Designing an antibody Fv against a DUF4129 domain-containing protein

Target, a DUF4129 domain-containing protein from a bioreactor metagenome: MAQKLLNEGKKDKFYEEVLKAVWSYLSDKLAIPAASLTKERVEAELTEKGVNADAIKQFTDILNTCEFARYAPNSGQQEMGNLYAEAIEAISNLEDIIKKS

Starting Fv, numbered sequentially along each chain: VH: EVQLLESGGGVVQPGGSLRLSCAASGFTFSDVSMNWVRQAPGRGLEWVSAIRVRYNRIYYADSVKGRFTISRDNSKNTLYLQMNSLRAEDTAVYYCAKNYPGEGGEYSTYFMDYWGQGTLVTVSS VL: DIVMTQSPLSLPVTPGEPASISCRSSQSPISKYFPLLVDWYLQKPGQSPQLLIYLTSNRASGVPDRFSGSGSGTDFTLKISRVEAEDVGVYYCMQALIRSSTFGQGTRLEIK

Predicted complex (target, then binder):
Amino acid sequence: MAQKLLNEGKKDKFYEEVLKAVWSYLSDKLAIPAASLTKERVEAELTEKGVNADAIKQFTDILNTCEFARYAPNSGQQEMGNLYAEAIEAISNLEDIIKKS
Amino acid sequence: EVQLLESGGGVVQPGGSLRLSCAASGFTFSDVSMNWVRQAPGRGLEWVSAIRVRYNRIYYADSVKGRFTISRDNSKNTLYLQMNSLRAEDTAVYYCAKNYPGEGGEYSTYFMDYWGQGTLVTVSS
Amino acid sequence: DIVMTQSPLSLPVTPGEPASISCRSSQSPISKYFPLLVDWYLQKPGQSPQLLIYLTSNRASGVPDRFSGSGSGTDFTLKISRVEAEDVGVYYCMQALIRSSTFGQGTRLEIK
Repeated sequence: MAQKLLNEGKKDKFYEEVLKAVWSYLSDKLAIPAASLTKERVEAELTEKGVNADAIKQFTDILNTCEFARYAPNSGQQEMGNLYAEAIEAISNLEDIIKKS
Repeated sequence: EVQLLESGGGVVQPGGSLRLSCAASGFTFSDVSMNWVRQAPGRGLEWVSAIRVRYNRIYYADSVKGRFTISRDNSKNTLYLQMNSLRAEDTAVYYCAKNYPGEGGEYSTYFMDYWGQGTLVTVSS
Repeated sequence: DIVMTQSPLSLPVTPGEPASISCRSSQSPISKYFPLLVDWYLQKPGQSPQLLIYLTSNRASGVPDRFSGSGSGTDFTLKISRVEAEDVGVYYCMQALIRSSTFGQGTRLEIK
């Protein structure tokens, strides 16, 4: 869904879909229902699993960007593409870290 | 005008070392993630390494991990690749390439919008 | 790691005719959450690679509108509506997850 919205340049829906996808991933990875997740809980759970602070910060930065996007004059498909790429990087990095544990 | 200029290539024996440089201009170097990509003679492109601007991220292809070190000096607008324990299969033209920085954004993309002309590394006995 | 597979590897084309290059990615667990995007690069004879298409369907600056990209999931296509002599070179698709940044094998486009 987010890829299609990125290609079509639909800002508000795009950020909503990215937010949903990141929470869905974290819900699956932590085995915690999405309705029970908060940024604080994600930080605590990932810290307990030994995930470094930079990796955790990347996720919380993405979540914050998506949550506040309706208030930002974010203008372009390239900025949305940047966030999309950042989300993929955050997930890929976390997969590597947790698989080691 | 964006410019990337690689240098430091040459002929070296197996087991030797070289340091490649990429001089950058025409953009705010410190805001931009950078890559090395190589191309062996008559072969396709192979991504080698990337240095991201955020989260202390440096990545290497498995084929070079432990032997190559990417670094940057933002005060000199220069990207480096230290290549140690060189092998014949490292013979290639080495390109530096920049990722596109988002306008006013904190993130950079993964696509490489500008490439240098390349510098040739030949590893032979 | 994600493997990018291009077809065909060699593409002889008569000038003025259309051309199509396929790129297929291997599966990734990440794609459940974020469908992959590909970029396309052209390396003309004797030149450095240059960006042609980014984020699957966007033309880079200065790229003629006869080039278009499309695709979703694991299947991606670069199309040239009418091939010109200046289009000769090797076309590469690339999927850039940082840990698995990989190029396809390349497709050599030649004029018959």

Every structure and outcome here is a computer prediction, with nothing measured.

In the Fv, VH Y55 lies against target D54, K57 and Q58 and hydrogen-bonds to D61. VH G105 grazes target E79, and VH Y110 contacts target A85 and E89. In which direction does VH Y55R+G105K+Y110S push predicted binding?

Result: Sharply downward from the starting design. The mutant has no reliable pose, so contacts cannot explain the loss.

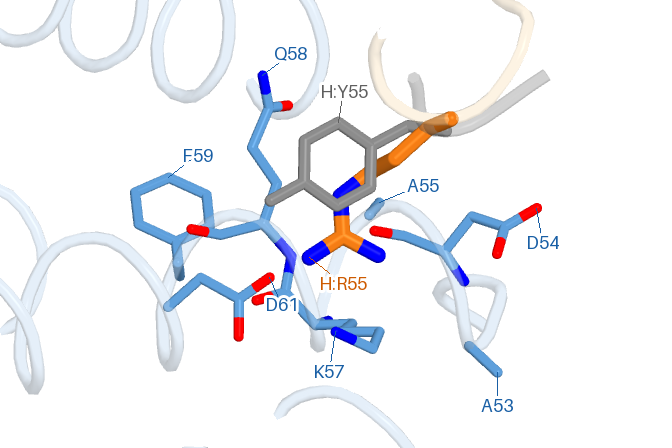
VH Y55R overlaid on the earlier pose near target D54, K57, Q58 and D61, with the old side chain gray, the new one orange and target residues blue. Here and below, any dashes link polar atoms that lie close in one sampled model; the text follows the consensus of the predictions, so the two can differ.

Does VH Y55T+G105K, at the same CDR-H2 and CDR-H3 positions, leave predicted affinity intact?

Result: No, it drops. The pose shifts, VH T55 meets target E86, and VH R54 loses its salt bridge to target D61. The tyrosine may help anchor CDR-H2.

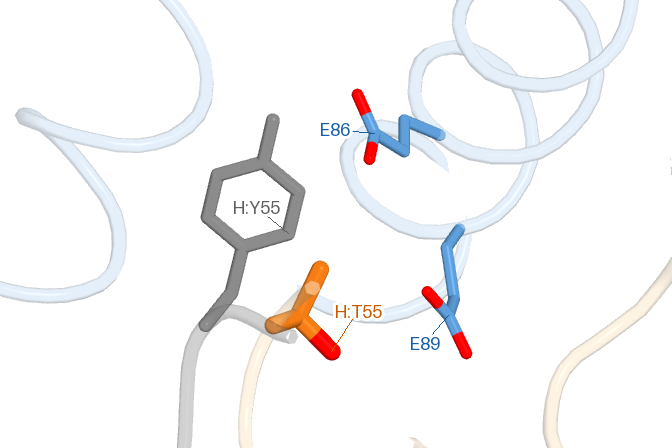
VH Y55T near target E86 and E89, with the old binder overlaid on the new pose.

In CDR-L1, VL Y33 rests on target S24 and Y25 and hydrogen-bonds to D28. VL F34 nestles among target V18, A21, V22, Y84, A87, I88 and I91. What verdict would you give VL Y33F+F34I?

Result: Strongly unfavourable; predicted binding falls. VL F33 cannot make the hydrogen bond, and VL I34 reaches only target Y84, I88 and I91. Either loss could be responsible.

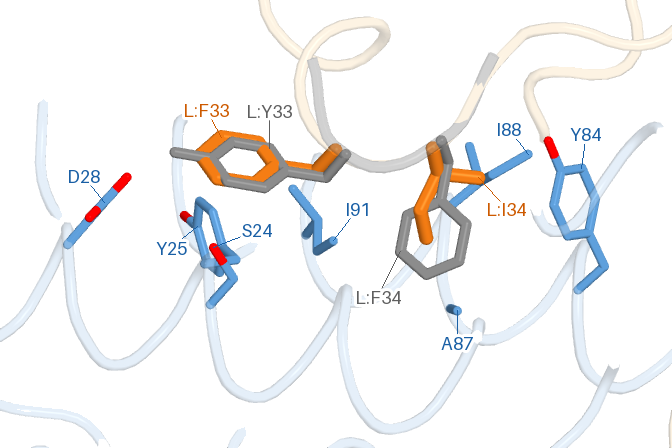
VL Y33F+F34I near target Y25, D28, Y84, I88 and I91.

Were the binder to carry VH Y55R+G105S, replacing the tyrosine beside target D61 and the glycine near E79, how would it fare?

Result: Likely worse than the best design so far. VH R55 pairs with target E86 and VH S105 bonds to target Q3 and N7, but salt bridges to target D61 and E89 disappear. The new contacts apparently cannot compensate.

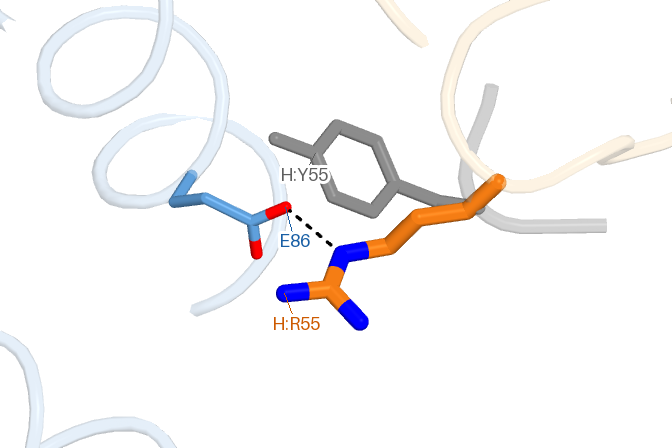
VH Y55R near target E86, with the old binder overlaid on the new pose.

VH R52 forms a salt bridge with target E89, which VL I98 only brushes. Is the VH R52T + VL I98L mutant a worse binder than the best design so far?

Result: Yes, it is predicted to be worse. Neither new residue holds a contact, and the pose moves. Losing a positive charge beside the glutamate is a plausible cause.

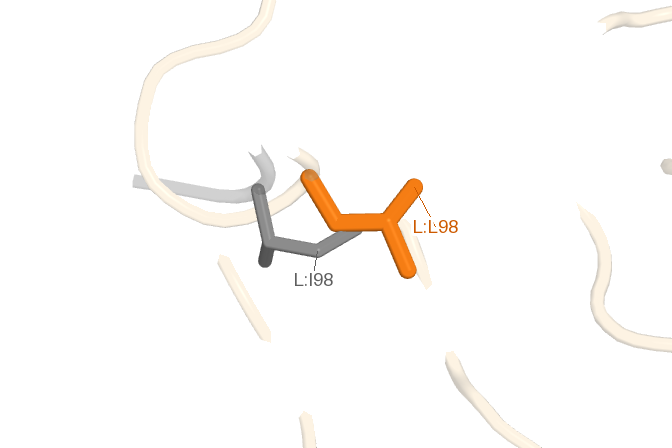
VL I98L, with the old binder overlaid on the new pose and no target residue close enough to draw.

VH G105 sits near target E79, and VL T56 in CDR-L2 skims target Q3. What is your call on VH G105D + VL T56Y: keep, cut or indifferent?

Result: Cut; predicted binding is far worse. No dependable pose emerges, leaving the cause unclear.

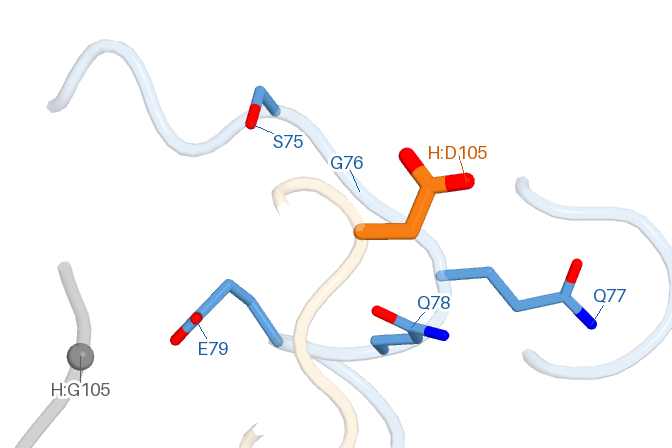
VH G105D overlaid on the earlier pose near target Q77, Q78 and E79.

VH N56 hydrogen-bonds to target D54, while VH R52 pairs with target E89. Which way does VH R52K+N56F push predicted binding?

Result: Downward. VH K52 finds no lasting partner, and VH F56 only grazes target D54. Lysine may lack arginine's reach, and phenylalanine has no polar group to offer the aspartate.

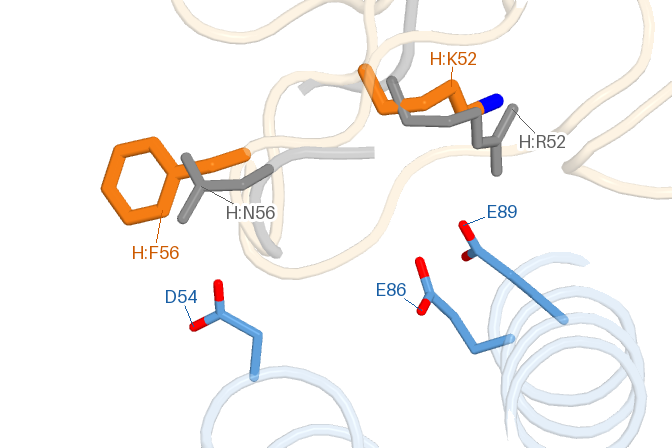
VH R52K+N56F near target D54, E86 and E89.

VH R54 forms a salt bridge with target D61, and VH G104 and G105 brush target E79. Does predicted affinity survive VH R54I+G104R+G105A?

Result: No, it falls. The Fv settles differently, with VH I54 on target N82, VH R104 near target Q77 and VH A105 on target Q77 and M80. The lost charge pair or a stiffer CDR-H3 could explain this.

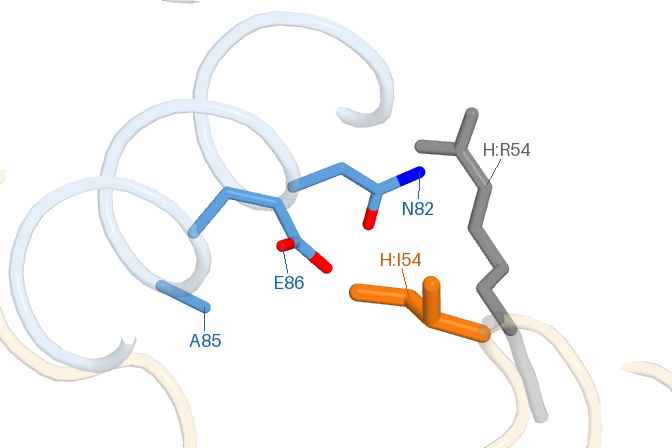
VH R54I near target N82, A85 and E86, with the old binder overlaid on the new pose.

In CDR-H3, VH Y100 hydrogen-bonds to target Q78, VH G105 borders target E79, and VH Y110 contacts target A85 and E89. What is your verdict on VH Y100F+G105L+Y110T?

Result: Unfavourable; predicted binding goes down. None of the new residues keeps a stable contact. Threonine is probably too short to reach target E89, though the edits cannot be separated.

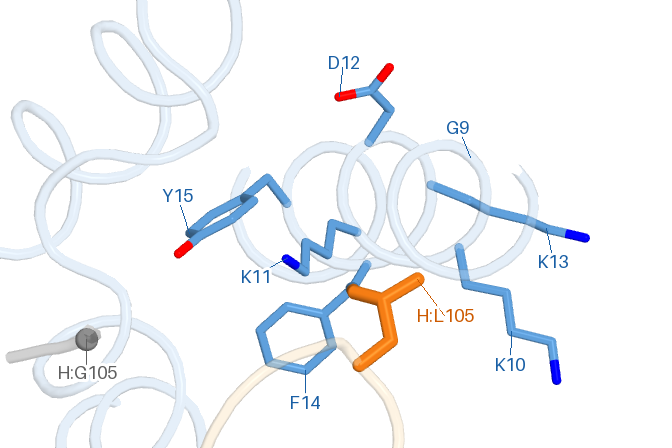
VH G105L near target K10, K11, D12 and K13, with the old binder overlaid on the new pose.

VH Y107 lies on target N82 and makes a backbone hydrogen bond with it, while VH Y110 bonds to target E89. How would a binder carrying VH Y107F+Y110R fare?

Result: Likely better, and it becomes the best design so far, carrying both edits forward. VH F107 keeps the backbone bond and also packs against target D61, I62, T65, L83 and E86. VH R110 forms salt bridges with target E86 and E89. A ring without a hydroxyl may bury more easily between helices, and arginine complements the acidic patch, but neither edit is tested alone.

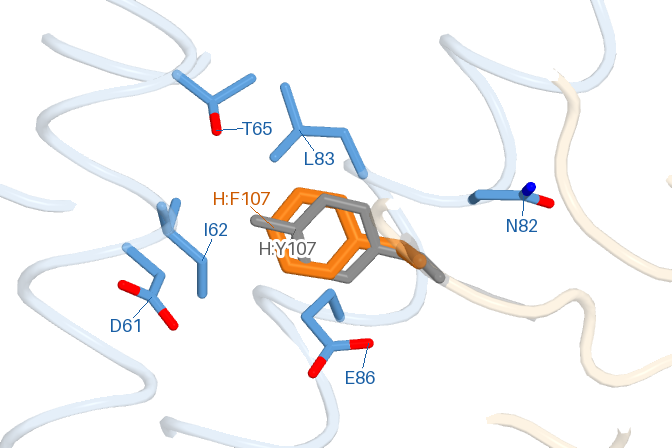
VH Y107F among target D61, I62, T65, N82, L83 and E86.

VH Y55 still bonds to target D61. VL I30 touches target I91 and S92, and VL L97 touches target A85 and I88. Is VH Y55L + VL I30L+L97I worse than the best design so far?

Result: Yes, predicted binding is much worse. The VL positions keep their partners, but VH L55 loses target Q58 and D61. This again suggests that the tyrosine's ring and hydroxyl matter.

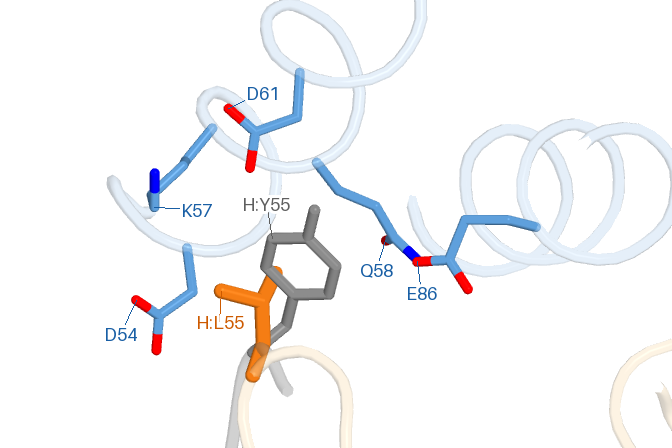
VH Y55L near target D54, K57, Q58 and D61.

VH Y59 hydrogen-bonds to target E89 and N93, VH T109 skims target N82, and VL Y33 bonds to target D28. Keep, cut or indifferent on VH Y59F+T109R + VL Y33F?

Result: Cut; predicted binding worsens greatly. VH R109 gains bonds to target Q78 and N82, but VH F59 loses its contacts and VL F33 lacks the bond to target D28. The missing hydroxyls probably outweigh the gain.

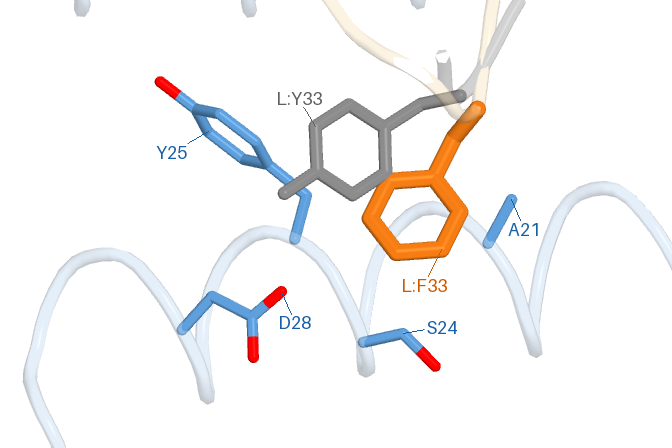
VL Y33F near target A21, S24, Y25 and D28.

VL I30 rests on target I91 and S92, and VL L37 on target Q3 and Y84. Where does VL I30F+L37E send predicted binding?

Result: Far downward. VL F30 retains only target I91, VL E37 only target Q3, and VH R110 loses its bridge to target E86. A bulky ring and a charge may both fit this largely nonpolar surface poorly.

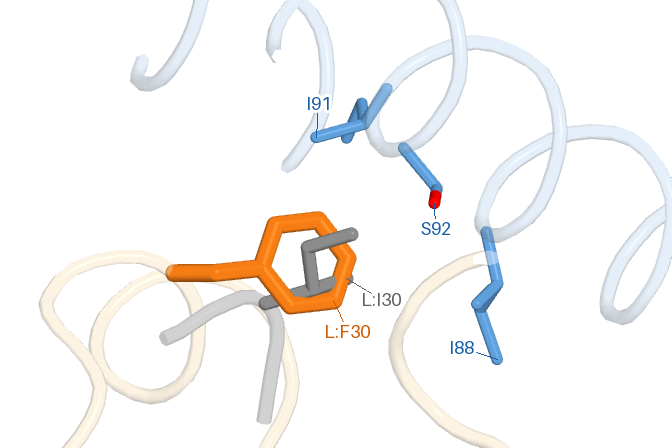
VL I30F near target I88, I91 and S92.

VH Y100 now simply packs against target Q78, while VH E103 grazes target E79 and VL S57 grazes target N7. Does VH Y100F+E103R + VL S57N leave predicted affinity intact?

Result: Yes, it is about the same, and the edits are not carried forward. VH F100 and VL N57 keep the old contacts. VH R103 adds a salt bridge to target E79, perhaps too exposed to help.

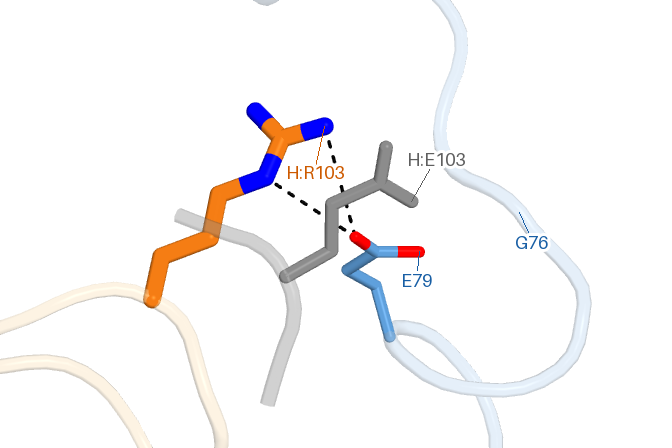
VH E103R near target G76 and E79.

VH G102 brushes target N82, VL F34 fills the hydrophobic pocket around target A21 and I88, and VL T56 has no stable partner. What verdict would you give VH G102S + VL F34L+T56E?

Result: Favourable; predicted binding rises, and this becomes the best design so far. VL E56 hydrogen-bonds to target Q3 and N7, and VL S57 also bonds to that asparagine. VL L34 keeps target A21, Y84, A87 and I88, while VH S102 changes little. The added bonds to the target's first helix may explain the gain, though no edit is isolated.

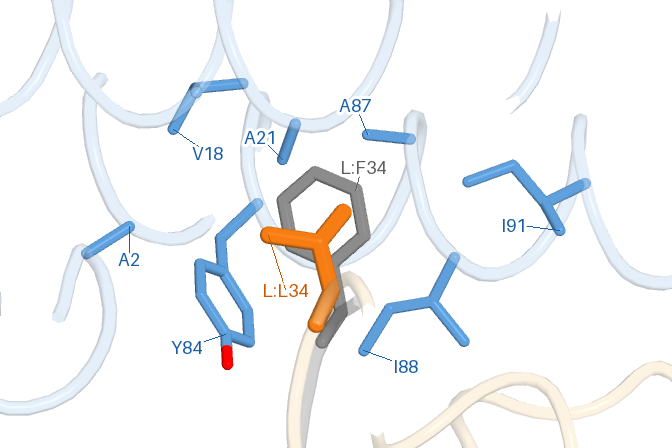
VL F34L among target A21, Y84, A87, I88 and I91.

Next to VL L34 in that pocket, VL L36 touches target I88 and makes a backbone bond with Q3. How would VL L34I+L36W fare?

Result: Likely far worse than the best design so far. VL I34 reaches only target I88 and I91, VL W36 holds no contact, and VL P35 loses its backbone bond to target Y84. Isoleucine branches close to the backbone and may fill the pocket poorly, while tryptophan may distort the loop.

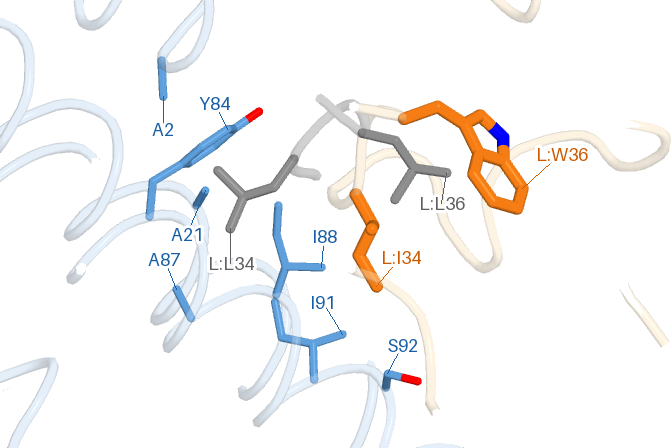
VL L34I+L36W near target A21, Y84, I88 and I91.

VH P101 and VL S100 have no lasting contacts, and VL I98 grazes target I88 and S92. Is VH P101E + VL I98V+S100P worse than the best design so far?

Result: No, it is predicted to be about equivalent, and is not adopted. Of the new residues only VL V98 makes contact, with target S92. A new bond from VH E106 to target T65 may offset the lost bridge from VL R99 to target D96.

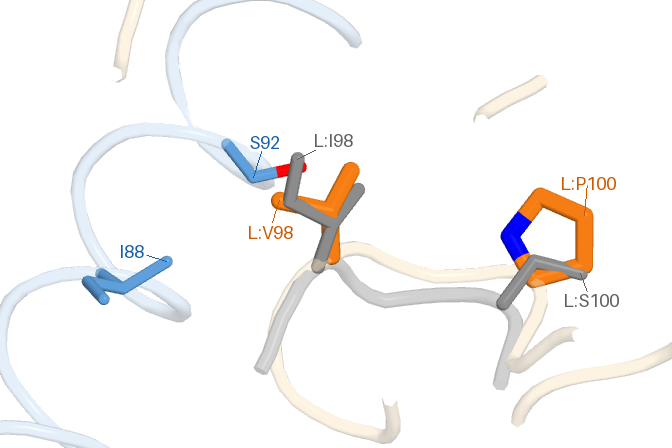
VL I98V+S100P near target I88 and S92.

The best design overall carries VH G102S+Y107F+Y110R and VL F34L+T56E: VH: EVQLLESGGGVVQPGGSLRLSCAASGFTFSDVSMNWVRQAPGRGLEWVSAIRVRYNRIYYADSVKGRFTISRDNSKNTLYLQMNSLRAEDTAVYYCAKNYPSEGGEFSTRFMDYWGQGTLVTVSS VL: DIVMTQSPLSLPVTPGEPASISCRSSQSPISKYLPLLVDWYLQKPGQSPQLLIYLESNRASGVPDRFSGSGSGTDFTLKISRVEAEDVGVYYCMQALIRSSTFGQGTRLEIK

It is predicted to bind far better than the starting Fv, with moderate confidence in the modelled interface.

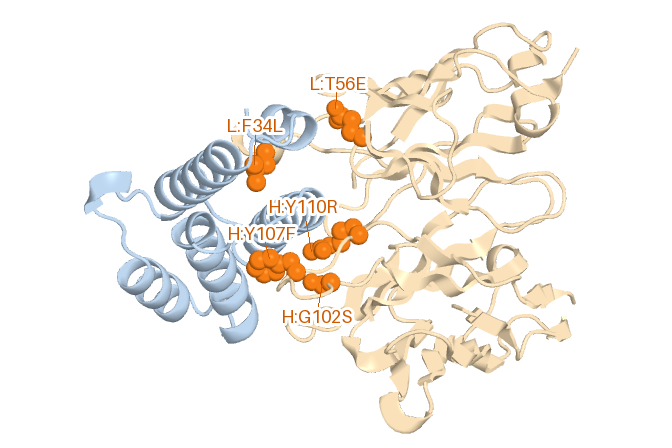
The final complex, with the target pale blue, the binder pale orange and side chains that differ from the start as orange spheres.

The predictions favour arginines at VH 52 and 110 facing target E86 and E89, and phenylalanine at VH 107 against target I62 and L83. They favour tyrosines at VH 55, VH 59 and VL 33, whose hydroxyls bond to target D61, E89 and D28. The nonpolar surface around target Y84 and I88 suits leucine or phenylalanine at VL 34, flanked by VL I30, L36 and L37, while target Q3 and N7 suit a hydrogen-bond acceptor such as VL E56.

The predictions disfavour removing those hydroxyls, placing isoleucine at VL 34, adding bulk or charge around it, and replacing VH G105. Every mutant combines edits, so these preferences for individual positions remain inferences.